User: The target is a bacterial Archease domain-containing protein, possibly just one domain of it.
Target sequence: MNHQRWEHFPHEADMGIRGIGNTRDQAFEQAALAMTAVITDPVQVAAAEMVEITRAAPDDELLLVDWLNALVYEMATRKLLFSRFEVHVKDHVLNAHAFGEPMNPAKHHMAVEVKGATYTALRVAQESNGEWIAQCVVDV
Starting minibinder sequence: VPEEARRLFEEFARELRELARRGDRRARREAGRAFRRYLALAAPFPRELSRFLLKAFKEFEAR

The two are predicted to dock like this:
């Protein structure tokens, strides 16, 4: 049974994103997918080109923000959108592959730009039901 | 915890208390900007400082 999923939640003029999974890695992957979903429909983004991302932070919550902002940086500098993620977190170090394709306005109906992940509503935790969440608000 | 690290935390905590008295949307944005600034200043110190700063910011948000 696939339990991993993502959600958006409203936050004033910005957007809350939440990744949910059976592992912390899956929650981080789904949070990134939630962020793509703010920009465009992830189904419309081919998982063709790969970018490697490595980050370290003082804890998992600050690591989540660094992860998402690394993706924002790569999207902006490489002109890519990402739709698939392989994330491995150990001892507050993240190693990841992000898969996507060049932004194409004729294909991708980009609704908004994500300016960055923030520390608002930031939470990385395993809930009482065993599911992991990874969430924060992104600036649009 | 070095003396400078303690002063950094105390400055941030004081700024958050002032912003909490205002309580408006602008004060919340200012708190987010301040937190980013203090995280950058905390980078040369042990990771516990960054964790304390985050805890203080989350307490501000819960108001």
């Amino acid at each position: 049974m696939n339990h991993q999923r993502w959600e958006h939640f409203p936050h004033e003029a910005d957007m809350g994103i939440r990744g949910i999974g059976n592992t912390r890695d899956q929650a981080f992957e789904q949070a990134a997918l939630a962020m793509t979903a703010v920009i465009t429909d992830p189904v419309q983004v081919a998982a063709a080109e790969m970018v490697e991302i490595t980050r370290a932070a003082p804890d998992d919550e600050l690591l989540l923000v660094d992860w998402l902002n690394a993706l924002v940086y790569e999207m902006a500098t490489r002109k890519l959108l990402f739709s698939r993620f392989e994330v491995h977190v150990k001892d507050h170090v993240l190693n990841a592959h992000a898969f996507g394709e060049p932004m194409n306005p004729a294909k991708h109906h980009m609704a908004v730009e994500v300016k960055g992940a923030t520390y608002t509503a930031l939470r990385v935790a395993q809930e009482s039901n065993g599911e992991w969440i990874a969430q924060c608000v992104v600036d649009v | 915890v070095p003396e400078e690290a303690r002063r950094l935390f105390e400055e941030f905590a004081r700024e958050l208390r002032e912003l909490a008295r205002r309580g408006d949307r602008r004060a919340r944005r200012e708190a987010g900007r301040a937190f980013r600034r203090y995280l950058a200043l905390a980078a040369p110190f042990p990771r516990e400082l960054s964790r304390f700063l985050l805890k203080a910011f989350k307490e501000f948000e819960a108001r």

Model: None of these binders has been made or tested, so all structures and binding effects are predictions.

User: Relative to the starting design, is the L54R variant predicted to be a tighter or a looser binder?

Model: Looser. Leu54, in the binder's third helix, rests against the target's Leu62, and with arginine there the model finds no reliable binding position. A long, charged side chain probably suits this hydrophobic contact poorly.

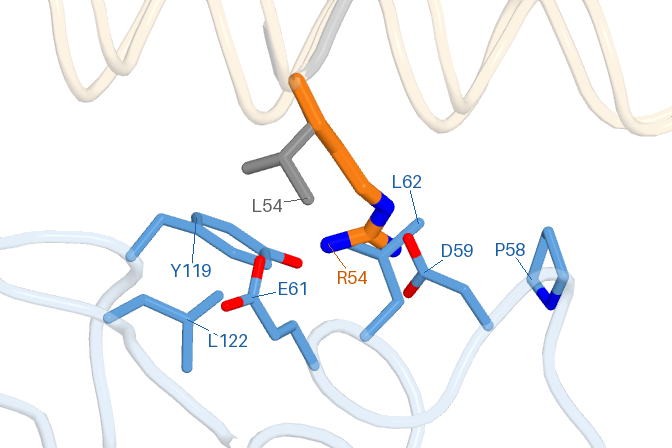
L54R is overlaid on the earlier design's pose, with the old side chain gray, the new one orange and target residues, including Leu62 and Leu122, blue. Only one of the repeated predictions is pictured each time, with dashes for its possible hydrogen bonds; a bond that most other predictions lack is treated as absent in the text.

User: Is L39F predicted to strengthen or weaken binding?

Model: It is predicted to weaken it. Leu39, in the binder's second helix, touches the target's Leu62 and Tyr119. Phenylalanine is also hydrophobic, yet the complex becomes uncertain, leaving no new contacts to explain the loss.

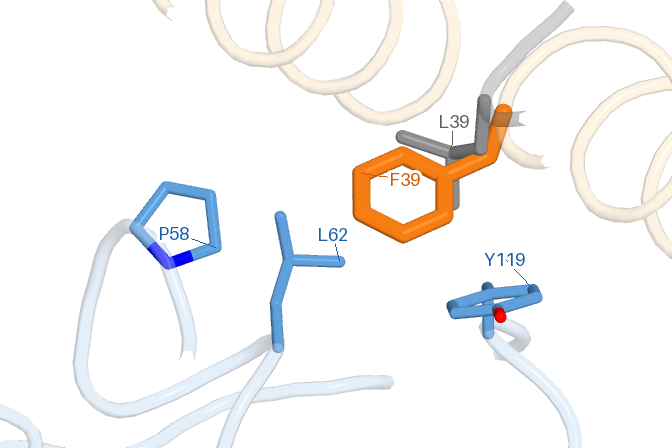
L39F is shown with the target's Pro58, Leu62 and Tyr119.

User: If I introduce K58I, what happens to binding?

Model: Predicted binding decreases. Lys58, in the binder's third helix, forms a salt bridge with the target's Glu61 and a hydrogen bond to the backbone of its Leu122. An isoleucine side chain can do neither, which may be why this variant has no dependable placement.

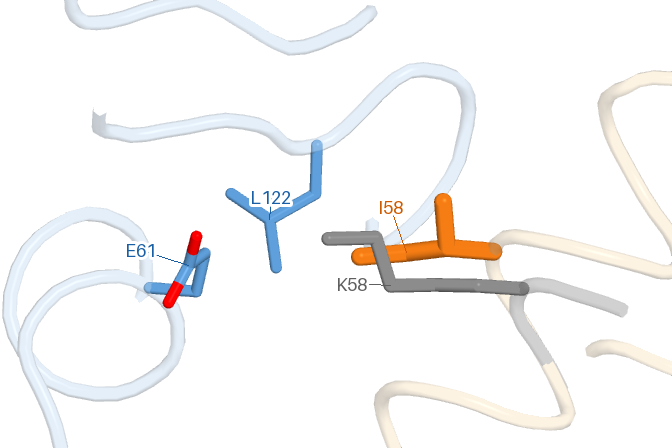
K58I appears beside the target's Glu61 and Leu122.

User: Does E61L make the modelled binding tighter or looser?

Model: Looser. The binder's own Glu61, near the end of the third helix, lies against the target's Thr120 and hydrogen-bonds to both that residue and the backbone of Ala121. With leucine the binding position is unresolved, plausibly because its side chain cannot accept those bonds.

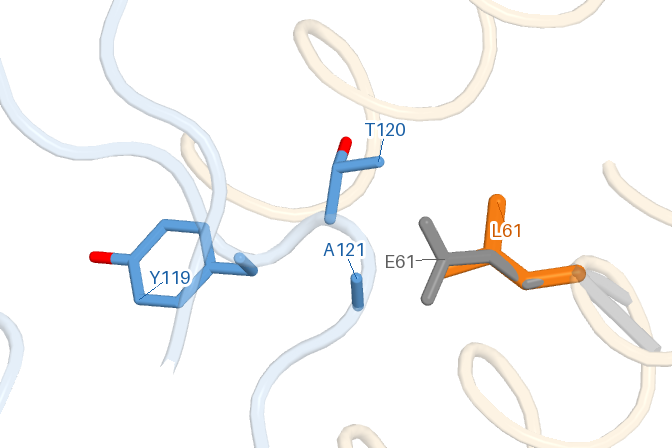
E61L is overlaid on the earlier pose near the target's Tyr119, Thr120 and Ala121.

User: Is R51E expected to strengthen or weaken binding?

Model: It is expected to weaken it. Arg51, in the binder's third helix, only grazes the target's Pro58 and Asp59, yet the glutamate variant cannot be placed with confidence. Repulsion between the new negative charge and Asp59 is a reasonable guess, since charges interact without close packing.

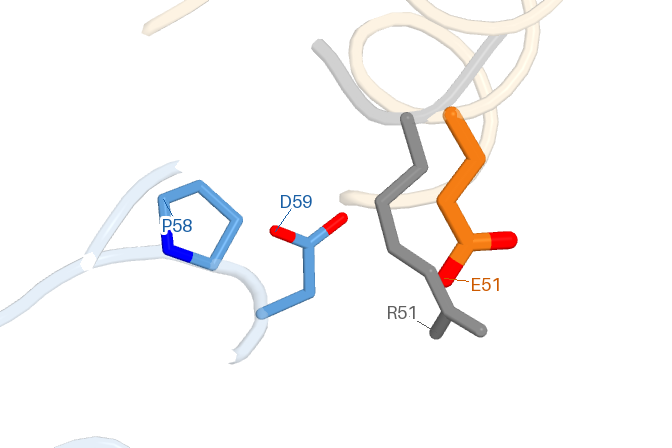
R51E is shown with the target's Pro58 and Asp59.

User: What happens to binding with L39F + E61K?

Model: Predicted binding decreases, and no clear complex emerges. The binder gives up both Leu39, which meets the target's Leu62 and Tyr119, and Glu61, whose hydrogen bonds to the target's Thr120 and Ala121 lysine is unlikely to reproduce. L39F is already unfavorable alone, so the share due to E61K is unknown.

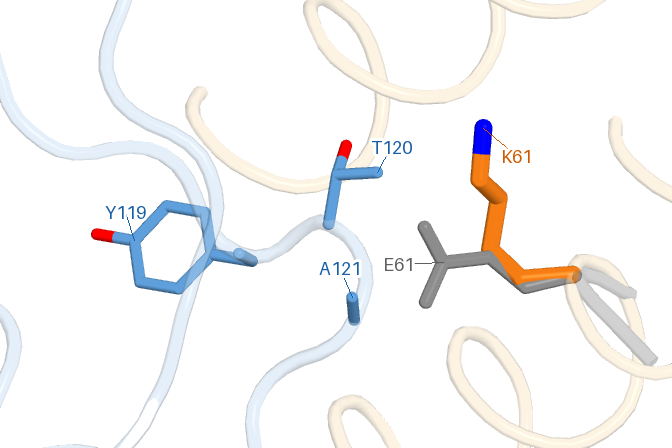
E61K is overlaid on the earlier pose beside the target's Tyr119, Thr120 and Ala121.

User: Is the S50V variant predicted to bind more tightly or more loosely?

Model: More loosely. Ser50, in the binder's third helix, sits against the target's Pro58, whereas the valine variant has no trustworthy pose. Valine's branched side chain may be too bulky for such a close approach to the proline ring.

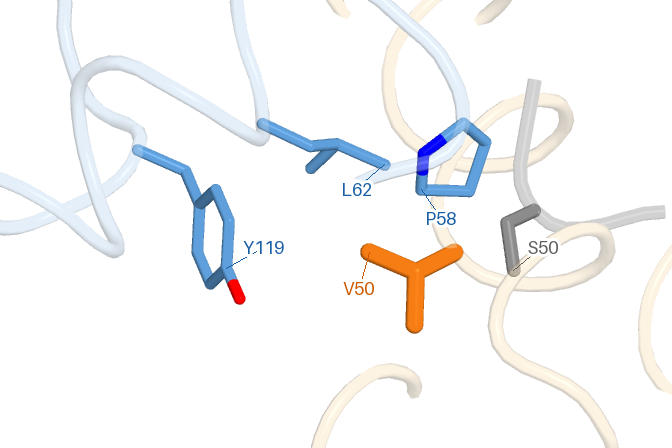
S50V appears with the target's Pro58, Leu62 and Tyr119.

User: Does K58Y strengthen or weaken predicted binding?

Model: It weakens it, and the binder's placement becomes doubtful. Tyrosine can form hydrogen bonds, but like isoleucine it lacks the charge that pairs the binder's Lys58 with the target's Glu61. Together, the two variants suggest that this salt bridge matters.

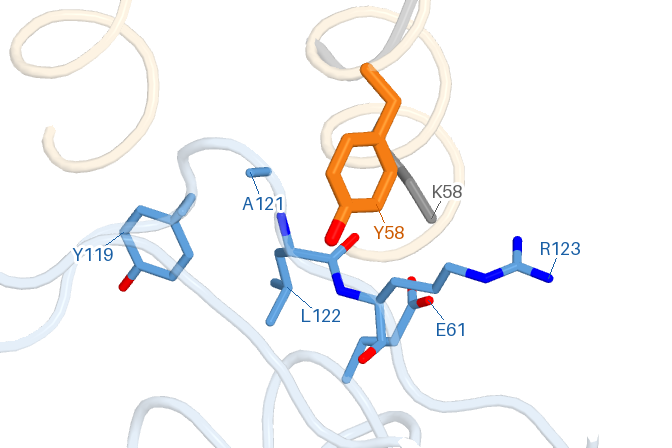
K58Y is overlaid on the earlier pose near target residues including Glu61, Leu122 and Arg123.

User: Suppose I introduce F35Y. What happens to binding?

Model: Computed binding decreases. Phe35, in the binder's second helix, leans on the target's Tyr119. Tyrosine adds only a hydroxyl, yet the model no longer settles on a complex. Perhaps that polar group would be buried without a hydrogen-bond partner.

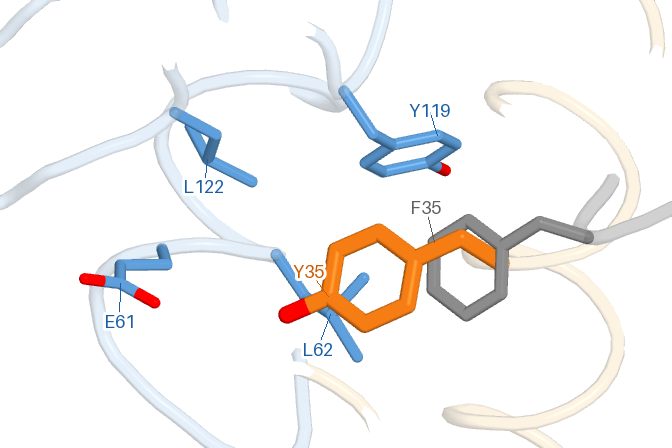
F35Y is shown with the target's Glu61, Leu62, Tyr119 and Leu122.

User: Is the L39V variant modelled as a tighter or a looser binder?

Model: Looser, so the start remains the best design so far. Valine is shorter than the binder's Leu39 and less favorable in a helix, so it may fit less well against the target's Leu62 and Tyr119. Without a reliable structure for the variant, that is tentative.

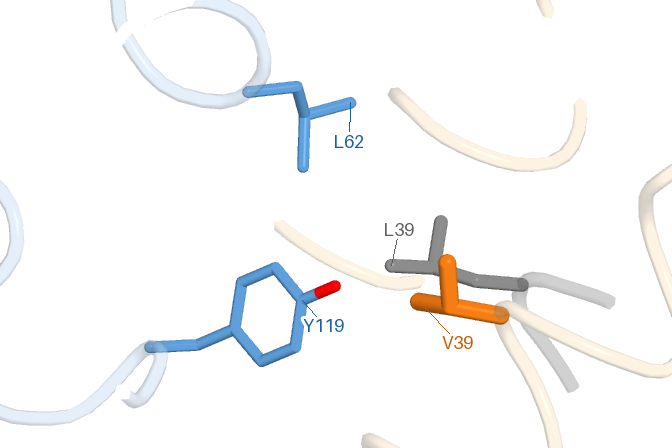
L39V appears beside the target's Leu62 and Tyr119.

User: Is R47D predicted to strengthen or weaken binding?

Model: It is predicted to strengthen it greatly, and R47D is carried forward. Position 47, early in the binder's third helix, touches the target's Pro58 with either side chain, so the contact alone does not explain the gain. Aspartate may fit more compactly, or stabilize the start of the helix, where negative charge is generally favorable.

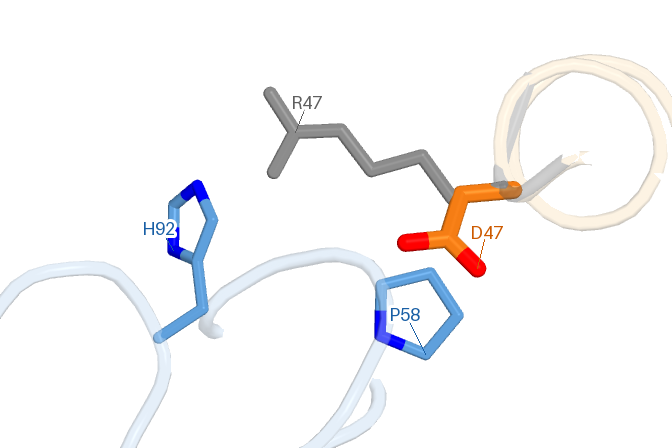
R47D is shown with the target's Pro58 and His92.

User: If I then introduce D47L, what happens to binding?

Model: Predicted binding decreases sharply, so the binder keeps Asp47. Aspartate rests on the target's Pro58, while leucine leaves the complex poorly defined. Merely removing arginine therefore seems insufficient, and aspartate's small size or negative charge probably contributes.

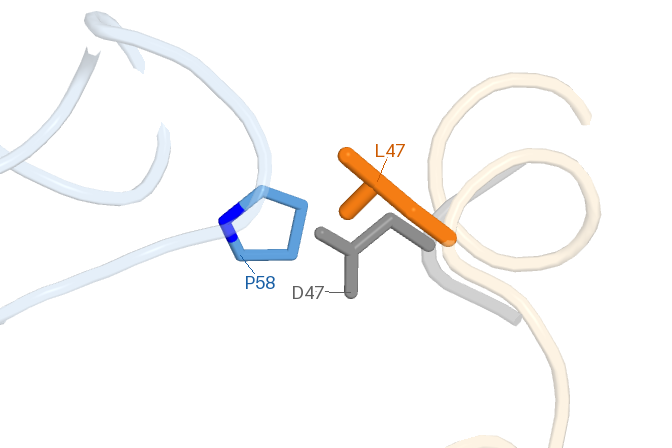
D47L is overlaid on the earlier pose beside the target's Pro58.

User: Relative to the best design so far, is R36W + F57Y predicted to be tighter or looser?

Model: Much looser. The binder's Arg36, in the second helix, and Phe57, in the third, both lie against the target's Tyr119, and the variant has no convincing binding position. A bulky tryptophan or an added hydroxyl could disturb the fit around that ring, but their effects cannot be separated.

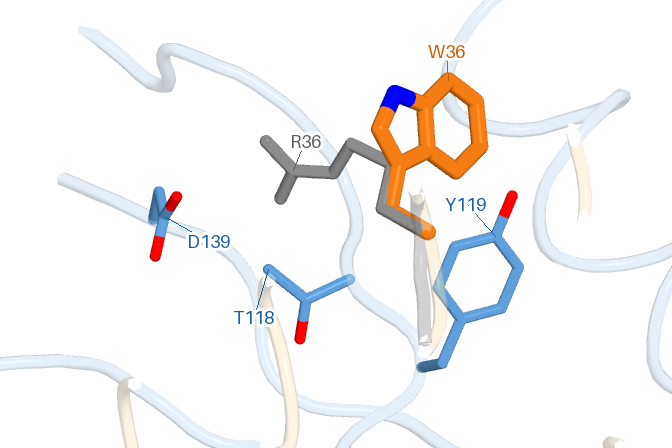
R36W is overlaid on the earlier pose near the target's Thr118, Tyr119 and Asp139.

User: Is R29L expected to strengthen or weaken binding?

Model: It is expected to weaken it. Position 29, in the binder's second helix, makes no lasting contact with the target as either arginine or leucine, so the contacts do not account for this result.

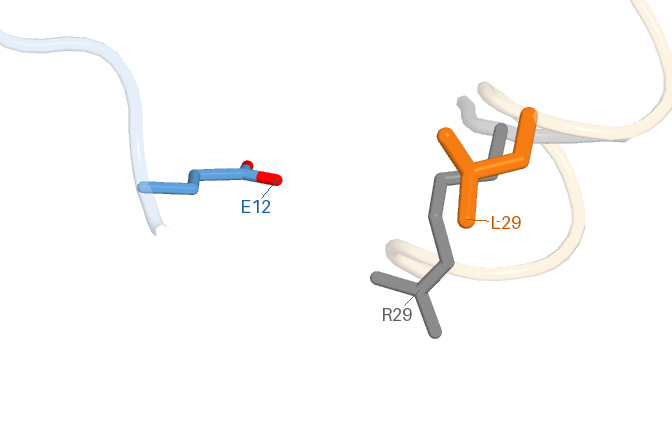
R29L is shown with the target's Glu12.

User: What happens to binding if I introduce L39N?

Model: Predicted binding stays about the same, and the substitution is not kept. Asparagine only brushes the target's Leu62 and Tyr119, where leucine sits snugly, and the binder's Arg51 also stops resting against the target's Asp59. Why these losses cost so little is unclear, though leucine may contribute only modestly in this design.

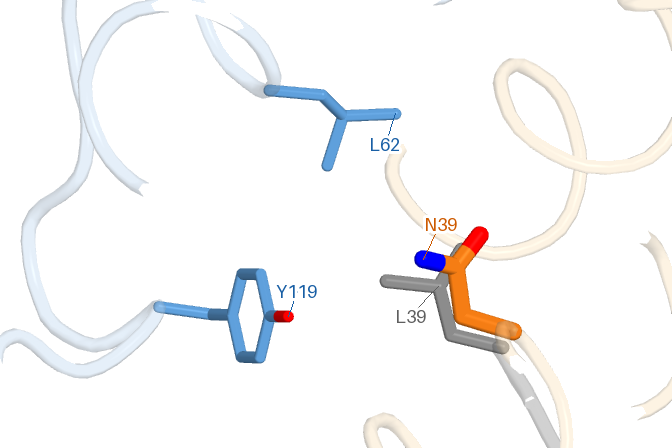
L39N appears beside the target's Leu62 and Tyr119.

User: Is the V1L + R36E variant predicted to be a tighter or a looser binder?

Model: Tighter, and both substitutions join R47D in the best design so far. The binder's first residue lies in a loop and has no consistent target contact before or after. Its Glu36 lies against the target's Tyr119, as Arg36 does. The charge reversal at the interface seems the likelier cause, but no variant isolates it, and the unchanged contact offers no explanation.

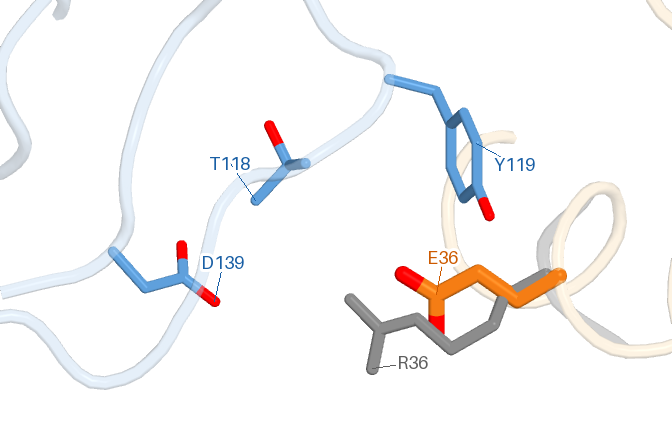
R36E is shown with the target's Thr118, Tyr119 and Asp139.

User: Does L39Y strengthen or weaken modelled binding?

Model: It strengthens it greatly and is carried forward. The binder's Tyr39 keeps leucine's contacts with the target's Leu62 and Tyr119 and also reaches Pro58, so broader coverage of that surface probably helps. Size alone does not explain the pattern, since phenylalanine fares worse than leucine and asparagine about the same. A polar tip may matter, but so may the rest of the binder, because the phenylalanine and valine variants lack V1L, R36E and R47D.

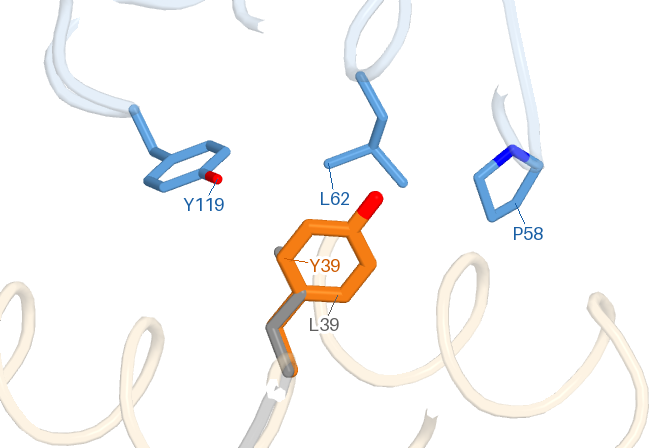
L39Y appears with the target's Pro58, Leu62 and Tyr119.

User: If I introduce S50D + F57L, what happens to binding?

Model: Predicted binding decreases steeply, the complex becomes uncertain, and neither substitution is kept. Aspartate adds bulk and charge where the binder's Ser50 meets the target's Pro58, and leucine removes the ring that the binder's Phe57 sets against the target's Tyr119. Either or both could be responsible.

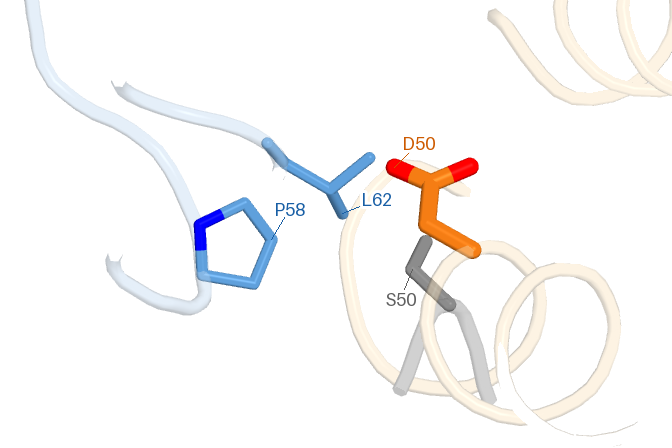
S50D is shown with the target's Pro58 and Leu62.

User: Which design is best overall?

Model: It is V1L + R36E + L39Y + R47D, which is predicted to bind far better than the start and has a confidently modelled interface.
Final sequence: LPEEARRLFEEFARELRELARRGDRRARREAGRAFERYYALAAPFPDELSRFLLKAFKEFEAR

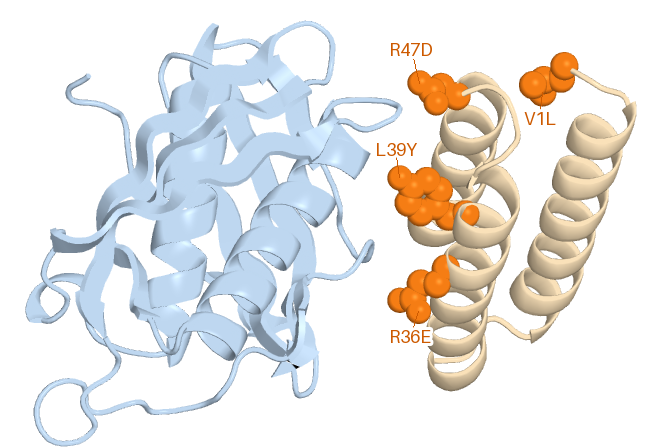
The whole final complex shows the target in pale blue and the binder in pale orange, with side chains that differ from the start as orange spheres.

User: What does this target want from a binder?

Model: The predictions favor two helices covering the target's Pro58, Leu62 and Tyr119 with aromatic and hydrophobic side chains. The binder's Tyr39 spans all three, Phe35 meets Leu62 and Tyr119, Phe57 meets Tyr119, and Leu54 meets Leu62 and the target's Leu122. Beside Pro58, the favored binder residues are short and polar, namely Asp47 and Ser50. The binder's Glu36 also rests on Tyr119, though its benefit is seen only together with V1L.

Around that patch, the predictions favor keeping the polar contacts. The binder's Lys58 pairs with the target's Glu61 and Leu122 backbone, the binder's Glu61 engages the target's Thr120 and Ala121 backbone, and the binder's Arg51 hydrogen-bonds to the target's Pro58 backbone while touching Asp59. The binder's Arg25 adds a salt bridge with the target's Glu12, although no variant probes its importance.

On the binder, the predictions disfavor arginine at 47 or 54, leucine at 29, 47 or 61, glutamate at 51, valine at 50, tyrosine at 35 and losing the charge at 58. Phenylalanine and valine at 39 are unfavorable at least in the starting design. They also lean toward keeping Phe57, though each of its replacements comes paired with another substitution.